The binder covered a surface of a DUF4476 domain-containing protein from Bacteroidota, made of several strands, their neighbouring loops and one side of a helix. Aromatic and aliphatic side chains lay there among charged and polar ones.

Target sequence: MKRLTSLLLLVLIWSACQPEGHPKGWQPLDLLPYGAPLTIMAPPGAEVKQGRMNSNLFKDVIIKGGDDYNVQLFIATALTNDIARLKNEQLSIVKRNRYFRRVVREDAAGFIYQMMIDSLPSYGFRFVKIQGDGEYTFQTGMGNIFTQEEAQLMYEAVK

Starting sequence of the 63-residue minibinder: MREVEEALKQLLKEYRNYLKLLQKLINDDDDDDDDDDDSFIAHFLDFAIEDFFLQALYFILRQ

A model of the two together, with the target as the first chain:
Amino acid sequence: MKRLTSLLLLVLIWSACQPEGHPKGWQPLDLLPYGAPLTIMAPPGAEVKQGRMNSNLFKDVIIKGGDDYNVQLFIATALTNDIARLKNEQLSIVKRNRYFRRVVREDAAGFIYQMMIDSLPSYGFRFVKIQGDGEYTFQTGMGNIFTQEEAQLMYEAVK
Amino acid sequence: MREVEEALKQLLKEYRNYLKLLQKLINDDDDDDDDDDDSFIAHFLDFAIEDFFLQALYFILRQ
């Protein structure tokens, strides 16, 4: 009886501790056709577009999936394998935006932050990956006001 | 060097395009507008333009 109860608790703890990185229905999206050897989670039917910059120094990719998913990806040649340095450089960039308010969550490779636009909070994230000689920076895309939960779900989707 | 100059010229072109769009949105709104809505839209676009511009500059200038 006690051993069965312990096994049930372990299963419940395991189930409750499973990473919940996305809403039901989000699915793997292979970004290789767009220049990134990465797979992220995105809503079904998410639209992927190349950004307007045409440069050998970097390019951007825009991934949209309704009103609650807008992710932008910057692709560049990696200059270092120091993820913490790259993340801290990204943090410095968001702190220089005059609408920046505070950091909400900070991890080794990324963070979530709050902006304030005329007393309306909006939330964004940035997450850095290195794969081979490529550097891939994911962030909240332009054009949406996101809640903290929406930003968090996209943050977990690009990990 | 030359790649950086070309990228900066392209970024400046995109920045000017966004400024034209912003000016058009402000001018179209003058006739009927609640000032609070115009202020919010302008500040949101200003945020979005600043966000992209600073990120693009970072990738261009770190070379």

The binder's first helix lay against the target loop from Arg52 to Phe58, while its second made most of the contacts. All structures and binding effects described here were predicted by computation, and none was measured in a laboratory. Each candidate carried two binder substitutions and was compared with the reference, the best design up to that point.

## Candidate 1

With Leu11Met and Tyr58Trp, predicted affinity was lower. In the first helix, Leu11 had rested on target Met53; in the second, Tyr58 had touched target Ile93 and hydrogen-bonded to target Glu89. The candidate could not be placed reliably on the target, so no new contacts could explain the loss.

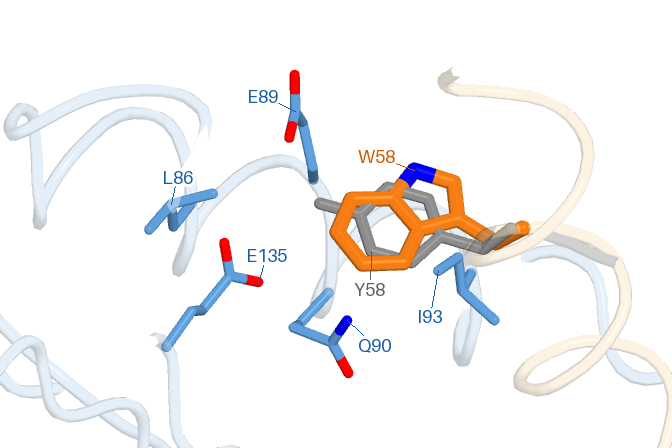
Tyr58Trp near target Glu89 and Ile93, with the old side chain gray, the new one orange and target residues blue. In every panel, a dashed line is a polar contact in that particular model; some don't hold up in repeat predictions, and the text doesn't count them.

## Candidate 2

Ile49Gln and Arg62Ile, both in the second helix, came out behind in the prediction. Gln49 traded a faint contact with target Met142 for a hydrogen bond to target Arg52. Ile62 still touched target Leu79 but, being nonpolar, lost arginine's bonds to the target's Glu135 and Thr77 backbone, perhaps outweighing that gain.

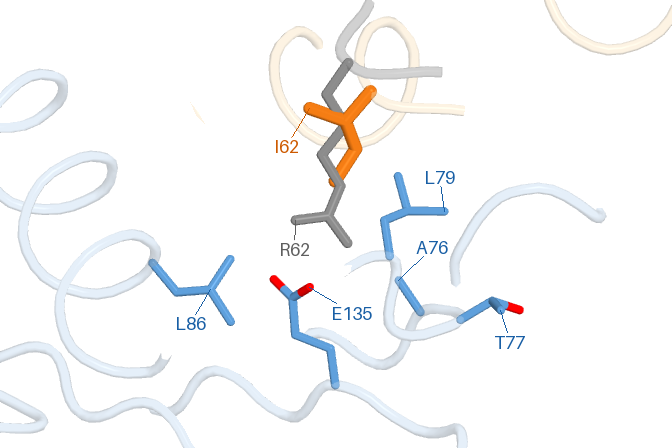
Arg62Ile near target Thr77, Leu79 and Glu135.

## Candidate 3

Phe52Tyr with Gln63Met left predicted affinity about the same. Tyrosine kept the ring's contacts with target Met53, Phe74 and Met142, suggesting room for a hydroxyl. The binder's terminal residue switched from target Leu57 to Leu79.

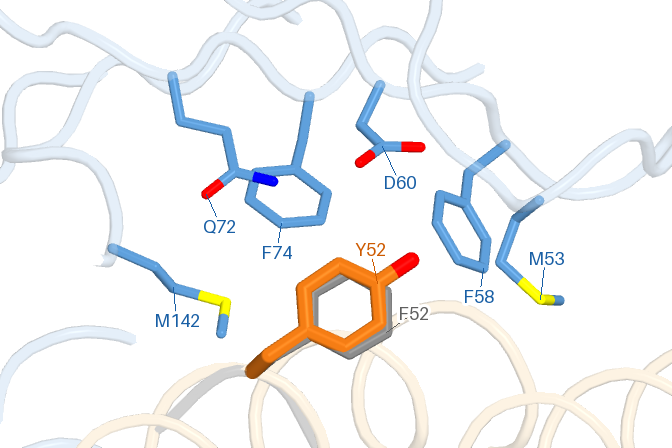
Phe52Tyr near target Met53, Phe74 and Met142.

## Candidate 4

The predicted effect of Glu3Leu and Ile49Met was neutral. Leu3 kept glutamate's contact with target Asn56 but not Leu57, and Met49 found no lasting partner. Neither hydrophobic replacement added packing.

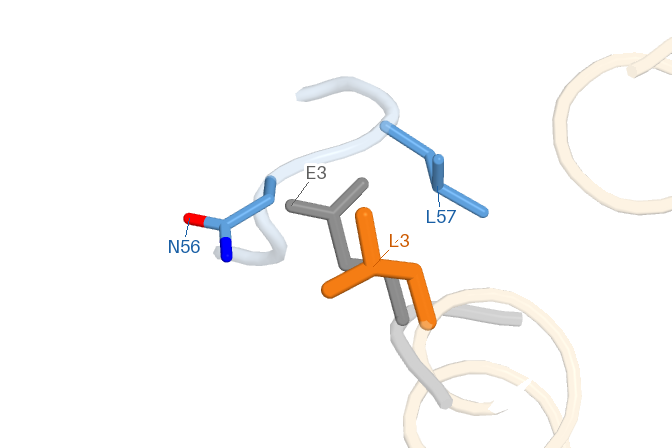
Glu3Leu near target Asn56 and Leu57.

## Candidate 5

Glu3Asp and Glu14Tyr were predicted to strengthen binding, and this candidate became the reference. The shorter Asp3 kept its packing and added a hydrogen bond to target Asn56. Where Glu14 had only grazed target Arg52, tyrosine lay against it and bonded to its backbone, although binder Gln10 lost its own bond there. Either substitution could have improved the first helix's fit.

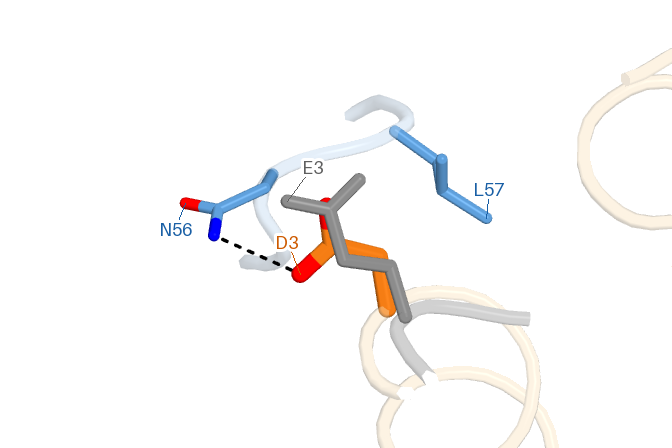
Glu3Asp near target Asn56 and Leu57.

## Candidate 6

Adding Asp46Glu and Ala48Asp in the second helix gave higher predicted affinity, and both were carried forward. Glu46 preserved aspartate's salt bridge to target Arg98 and hydrogen bond to target Tyr99. Asp48 kept alanine's contact with target Met142 and gained a bond to the backbone of target Gly143. Carboxylates readily accept hydrogen bonds from loop amides, making this a plausible, though not isolated, source of the gain.

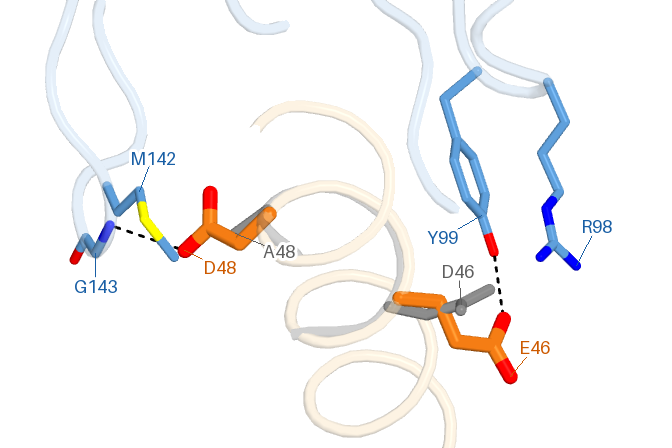
Asp46Glu and Ala48Asp near target Arg98, Tyr99, Met142 and Gly143.

## Candidate 7

Glu46Met with Ala56Asn finished level with the reference in the prediction. Methionine packed against target Arg98 and Tyr99 in place of glutamate's polar bonds, which therefore seemed replaceable. Binder Asn56, still fairly small, touched target Phe58 as alanine had.

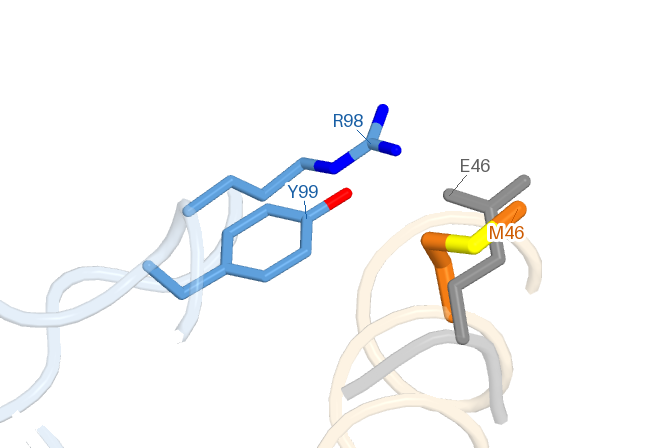
Glu46Met near target Arg98 and Tyr99.

## Candidate 8

For Glu50Asp and Phe59Leu, the predicted effect was negative. Asp50 retained the salt bridge to target Arg98 but lost the bond to its backbone and the contact with target Asn97. Leu59 touched target Phe58 and Phe74 but no longer Ala76. Both side chains were shorter, and reduced reach may have mattered.

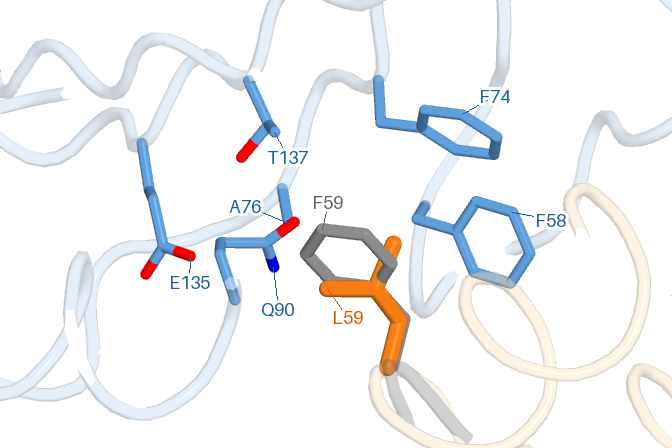
Phe59Leu near target Phe58, Phe74 and Ala76.

## Candidate 9

Asp3Ser and Tyr14Lys were predicted to weaken binding. Ser3 kept target Leu57 but let go of target Asn56. Lys14 retained contact with target Arg52, bonded to its backbone and reached target Met53. Placing a positive charge beside that arginine may have offset the added contacts.

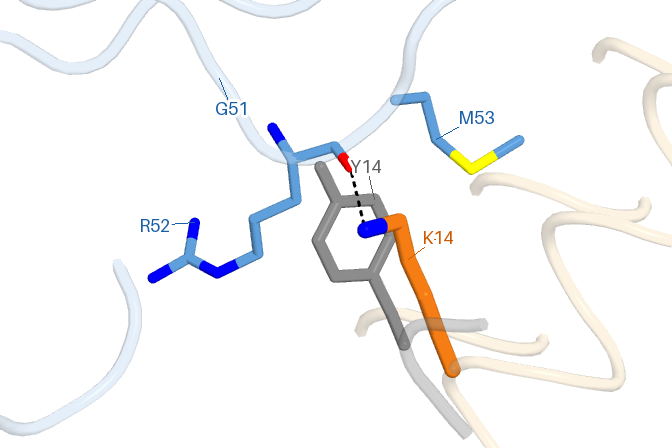
Tyr14Lys near target Arg52 and Met53.

## Candidate 10

Phe47Asn with Phe59Leu made no appreciable difference to predicted affinity. Asn47 gave up the ring's packing on target Asn97 and Met115, but hydrogen-bonded to Asn97 and still touched target Tyr99 and Ile117. Leu59 again lost target Ala76. Its tolerance here pointed toward Glu50Asp as the problem in candidate 8, unless Asn47 was compensating.

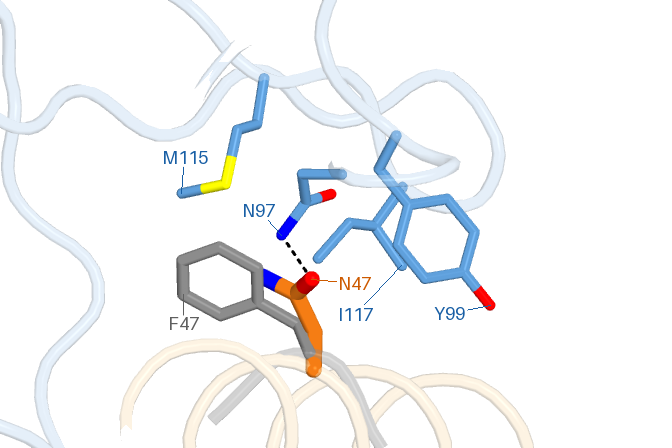
Phe47Asn near target Asn97, Tyr99, Met115 and Ile117.

## Candidate 11

Predicted affinity was much lower with Leu11Gln and Ala56Glu. Polar Gln11 only skimmed target Met53, where leucine had packed. Glu56 kept alanine's contact with target Phe58 and formed a salt bridge to target Arg52, but also approached target Asp60. Repulsion between the acids and poorer hydrophobic packing were both plausible costs.

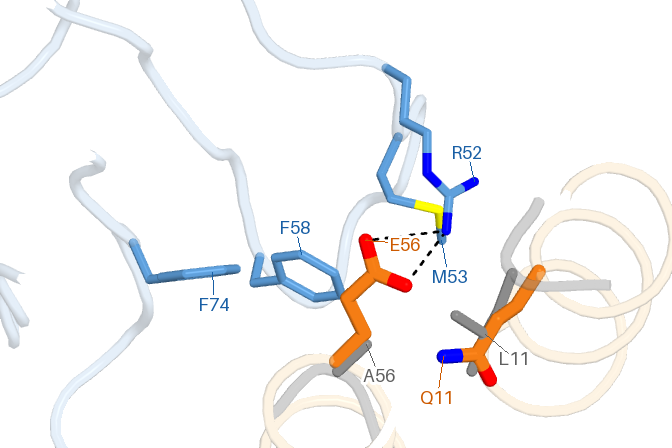
Ala56Glu and Leu11Gln near target Arg52, Met53, Phe58 and Phe74.

## Candidate 12

The prediction put Phe52Asp with Gln63Val behind the reference. Asp52 gained a salt bridge to target Arg52 and a hydrogen bond to target Gln72, but lost the ring's contacts with target Met53 and Phe74. Val63 left target Leu57 and only brushed Leu79. Since tyrosine had been tolerated at binder position 52, polar bonds seemed a poor exchange for aromatic packing.

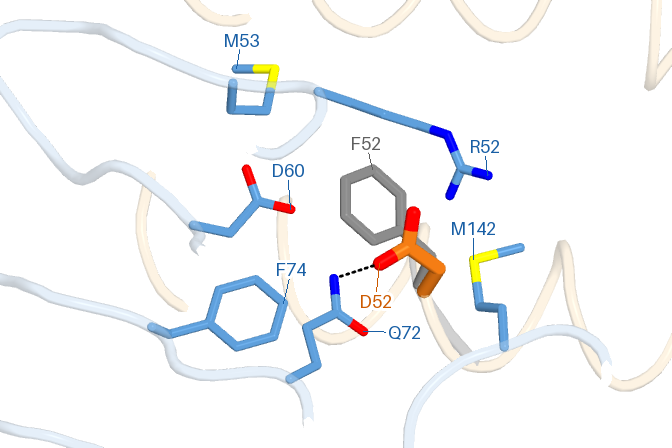
Phe52Asp near target Arg52, Met53, Gln72 and Phe74.

## Candidate 13

With Val4Asp and Tyr58Phe, predicted affinity was essentially unchanged. Near the start of the first helix, Asp4 loosened valine's contact with target Leu57. The binder's new Phe58 still lay against target Glu89 and Ile93, suggesting that tyrosine's hydrogen bond to Glu89 was dispensable.

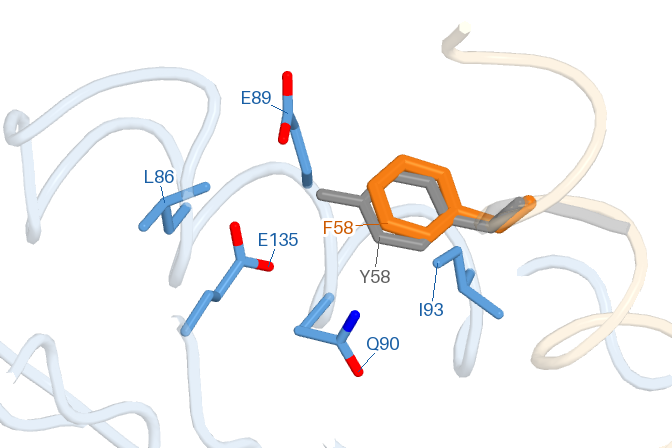
Tyr58Phe near target Glu89 and Ile93.

## Candidate 14

Glu50Ala and Tyr58Val came out far behind in the prediction. Ala50 lost both bonds to target Arg98 and scarcely reached target Asn97. Val58 still touched target Glu89 and Ile93, but without a ring or hydroxyl. Binder Asp51 and Gln55 also lost hydrogen bonds to target Gln139 and Arg126, respectively, so the two truncations may have unsettled the polar network between them.

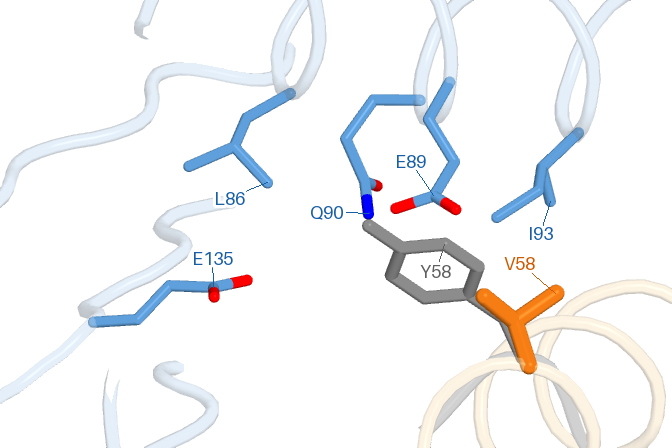
Tyr58Val near target Glu89, Gln90 and Ile93.

## Candidate 15

Gln10Asp together with Leu54Met had a negative predicted effect. In the first helix, Asp10 kept target Met53 but lost glutamine's bond to the backbone of target Asn54, perhaps because it was shorter and could not donate a hydrogen bond. In the second, Met54 gave up leucine's contact with target Arg96 and only grazed target Ile93.

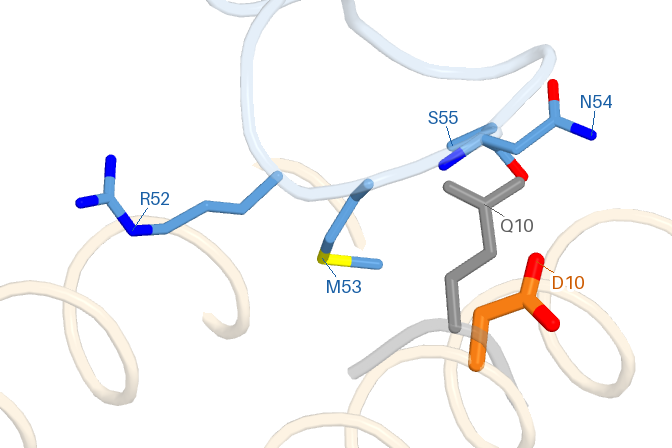
Gln10Asp near target Met53 and Asn54.

## Candidate 16

Leu11Tyr and Arg62Leu were predicted to weaken binding greatly. Tyr11 made little contact with target Met53, and Leu62 lost arginine's bonds to target Thr77 and Glu135 while only skimming Leu79 and Glu89. Every replacement of Leu11 had accompanied a predicted loss, hinting at a close fit, although none was tested alone.

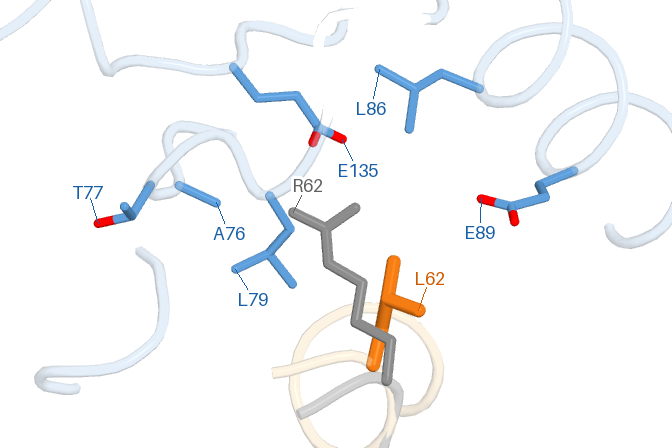
Arg62Leu near target Thr77, Leu79, Glu89 and Glu135.

## Candidate 17

For Phe44Thr and Arg62Tyr, the predicted effect was close to none. Phe44, in the second helix, had covered target Ile117, Gly143, Asn144 and Ile145, whereas threonine only brushed the isoleucines. Tyr62 lost arginine's contacts and faintly touched target Glu89. The contacts did not explain this tolerance, which cautioned against blaming the earlier losses on the missing salt bridge alone.

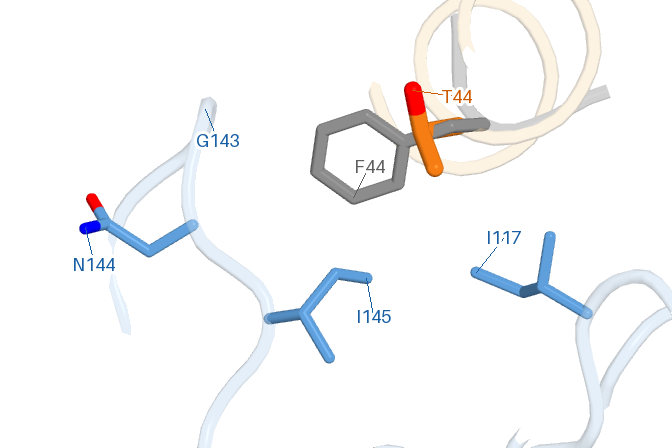
Phe44Thr near target Ile117, Gly143, Asn144 and Ile145.

## Candidate 18

Tyr14Val and Phe47Asn came out ahead in the prediction, giving a new reference. Val14 kept target Arg52 and added Met53, while binder Tyr18 gained contacts with target Arg52 and Met142. Asn47 hydrogen-bonded to target Asn97 and touched Tyr99, giving up Met115 and Ile117. The smaller valine may have let the first helix settle more closely, but Asn47 could also have contributed.

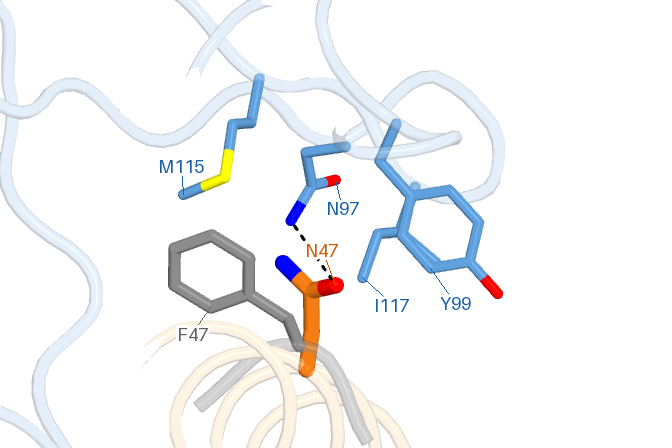
Phe47Asn near target Asn97, Tyr99, Met115 and Ile117.

## Candidate 19

With Asp48Leu and Ala56Trp, predicted affinity was far lower. Leu48 touched target Met142 and Gly143 but could not form aspartate's backbone hydrogen bond. Trp56 spread beyond target Phe58 onto Arg52, Met53 and Phe74, while binder Leu11 and Val14 lost target Met53. The bulky ring may have crowded out the first helix.

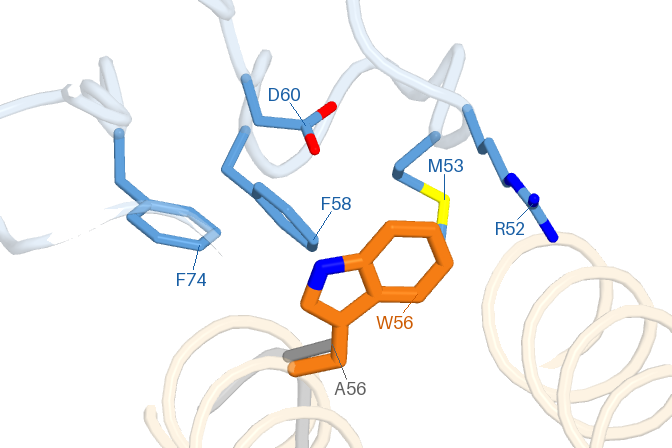
Ala56Trp near target Arg52, Met53, Phe58 and Phe74.

## The resulting design

Candidate 18 was the best overall, with a confidently modelled interface and much higher predicted affinity than the start. It carried Glu3Asp, Glu14Val, Asp46Glu, Phe47Asn and Ala48Asp.

Final sequence: MRDVEEALKQLLKVYRNYLKLLQKLINDDDDDDDDDDDSFIAHFLENDIEDFFLQALYFILRQ

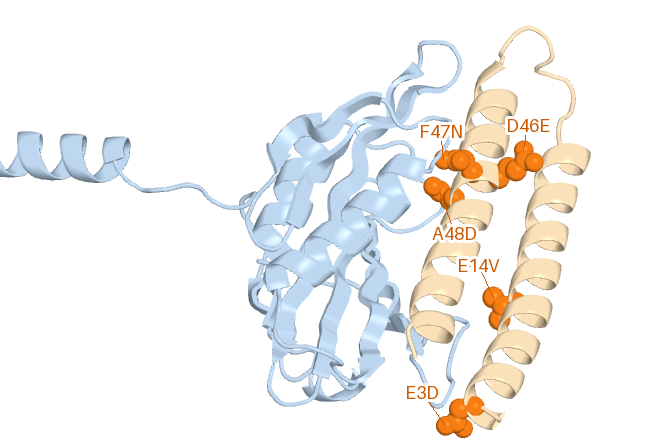
The whole final complex, with the target pale blue, the binder pale orange and side chains that differ from the start as orange spheres.

Because substitutions came in pairs, the preferences at single positions remained inferences. The predictions favored hydrophobic cover over the target's Met53, Phe58, Phe74 and Met142. On the binder, that meant leucine at 11, valine at 14 with Tyr18 alongside, an aromatic ring at 52, a small residue at 56, and phenylalanine or possibly leucine at 59. Against the target's helix, tyrosine or phenylalanine suited binder position 58.

Around this core, the predictions favored well-placed polar groups: binder Asp3 toward target Asn56, Gln10 and Asp48 toward the target backbone at Asn54 and Gly143, and Asn47 toward target Asn97. Binder Asp51 and Gln55, never varied, both engaged target Arg126. Keeping binder Glu50 and Arg62 appeared the safer choice, although Glu50 had no steady contact in the final model and tyrosine was tolerated at 62.

The predictions disfavored candidates that put tryptophan or glutamate at binder position 56, lysine at 14, aspartate at 52, tryptophan or valine at 58, or aliphatic residues at 62, as well as those that replaced Leu11 or shortened Glu50. New salt bridges and extra bulk did not rescue candidates that disturbed the packing around target Met53.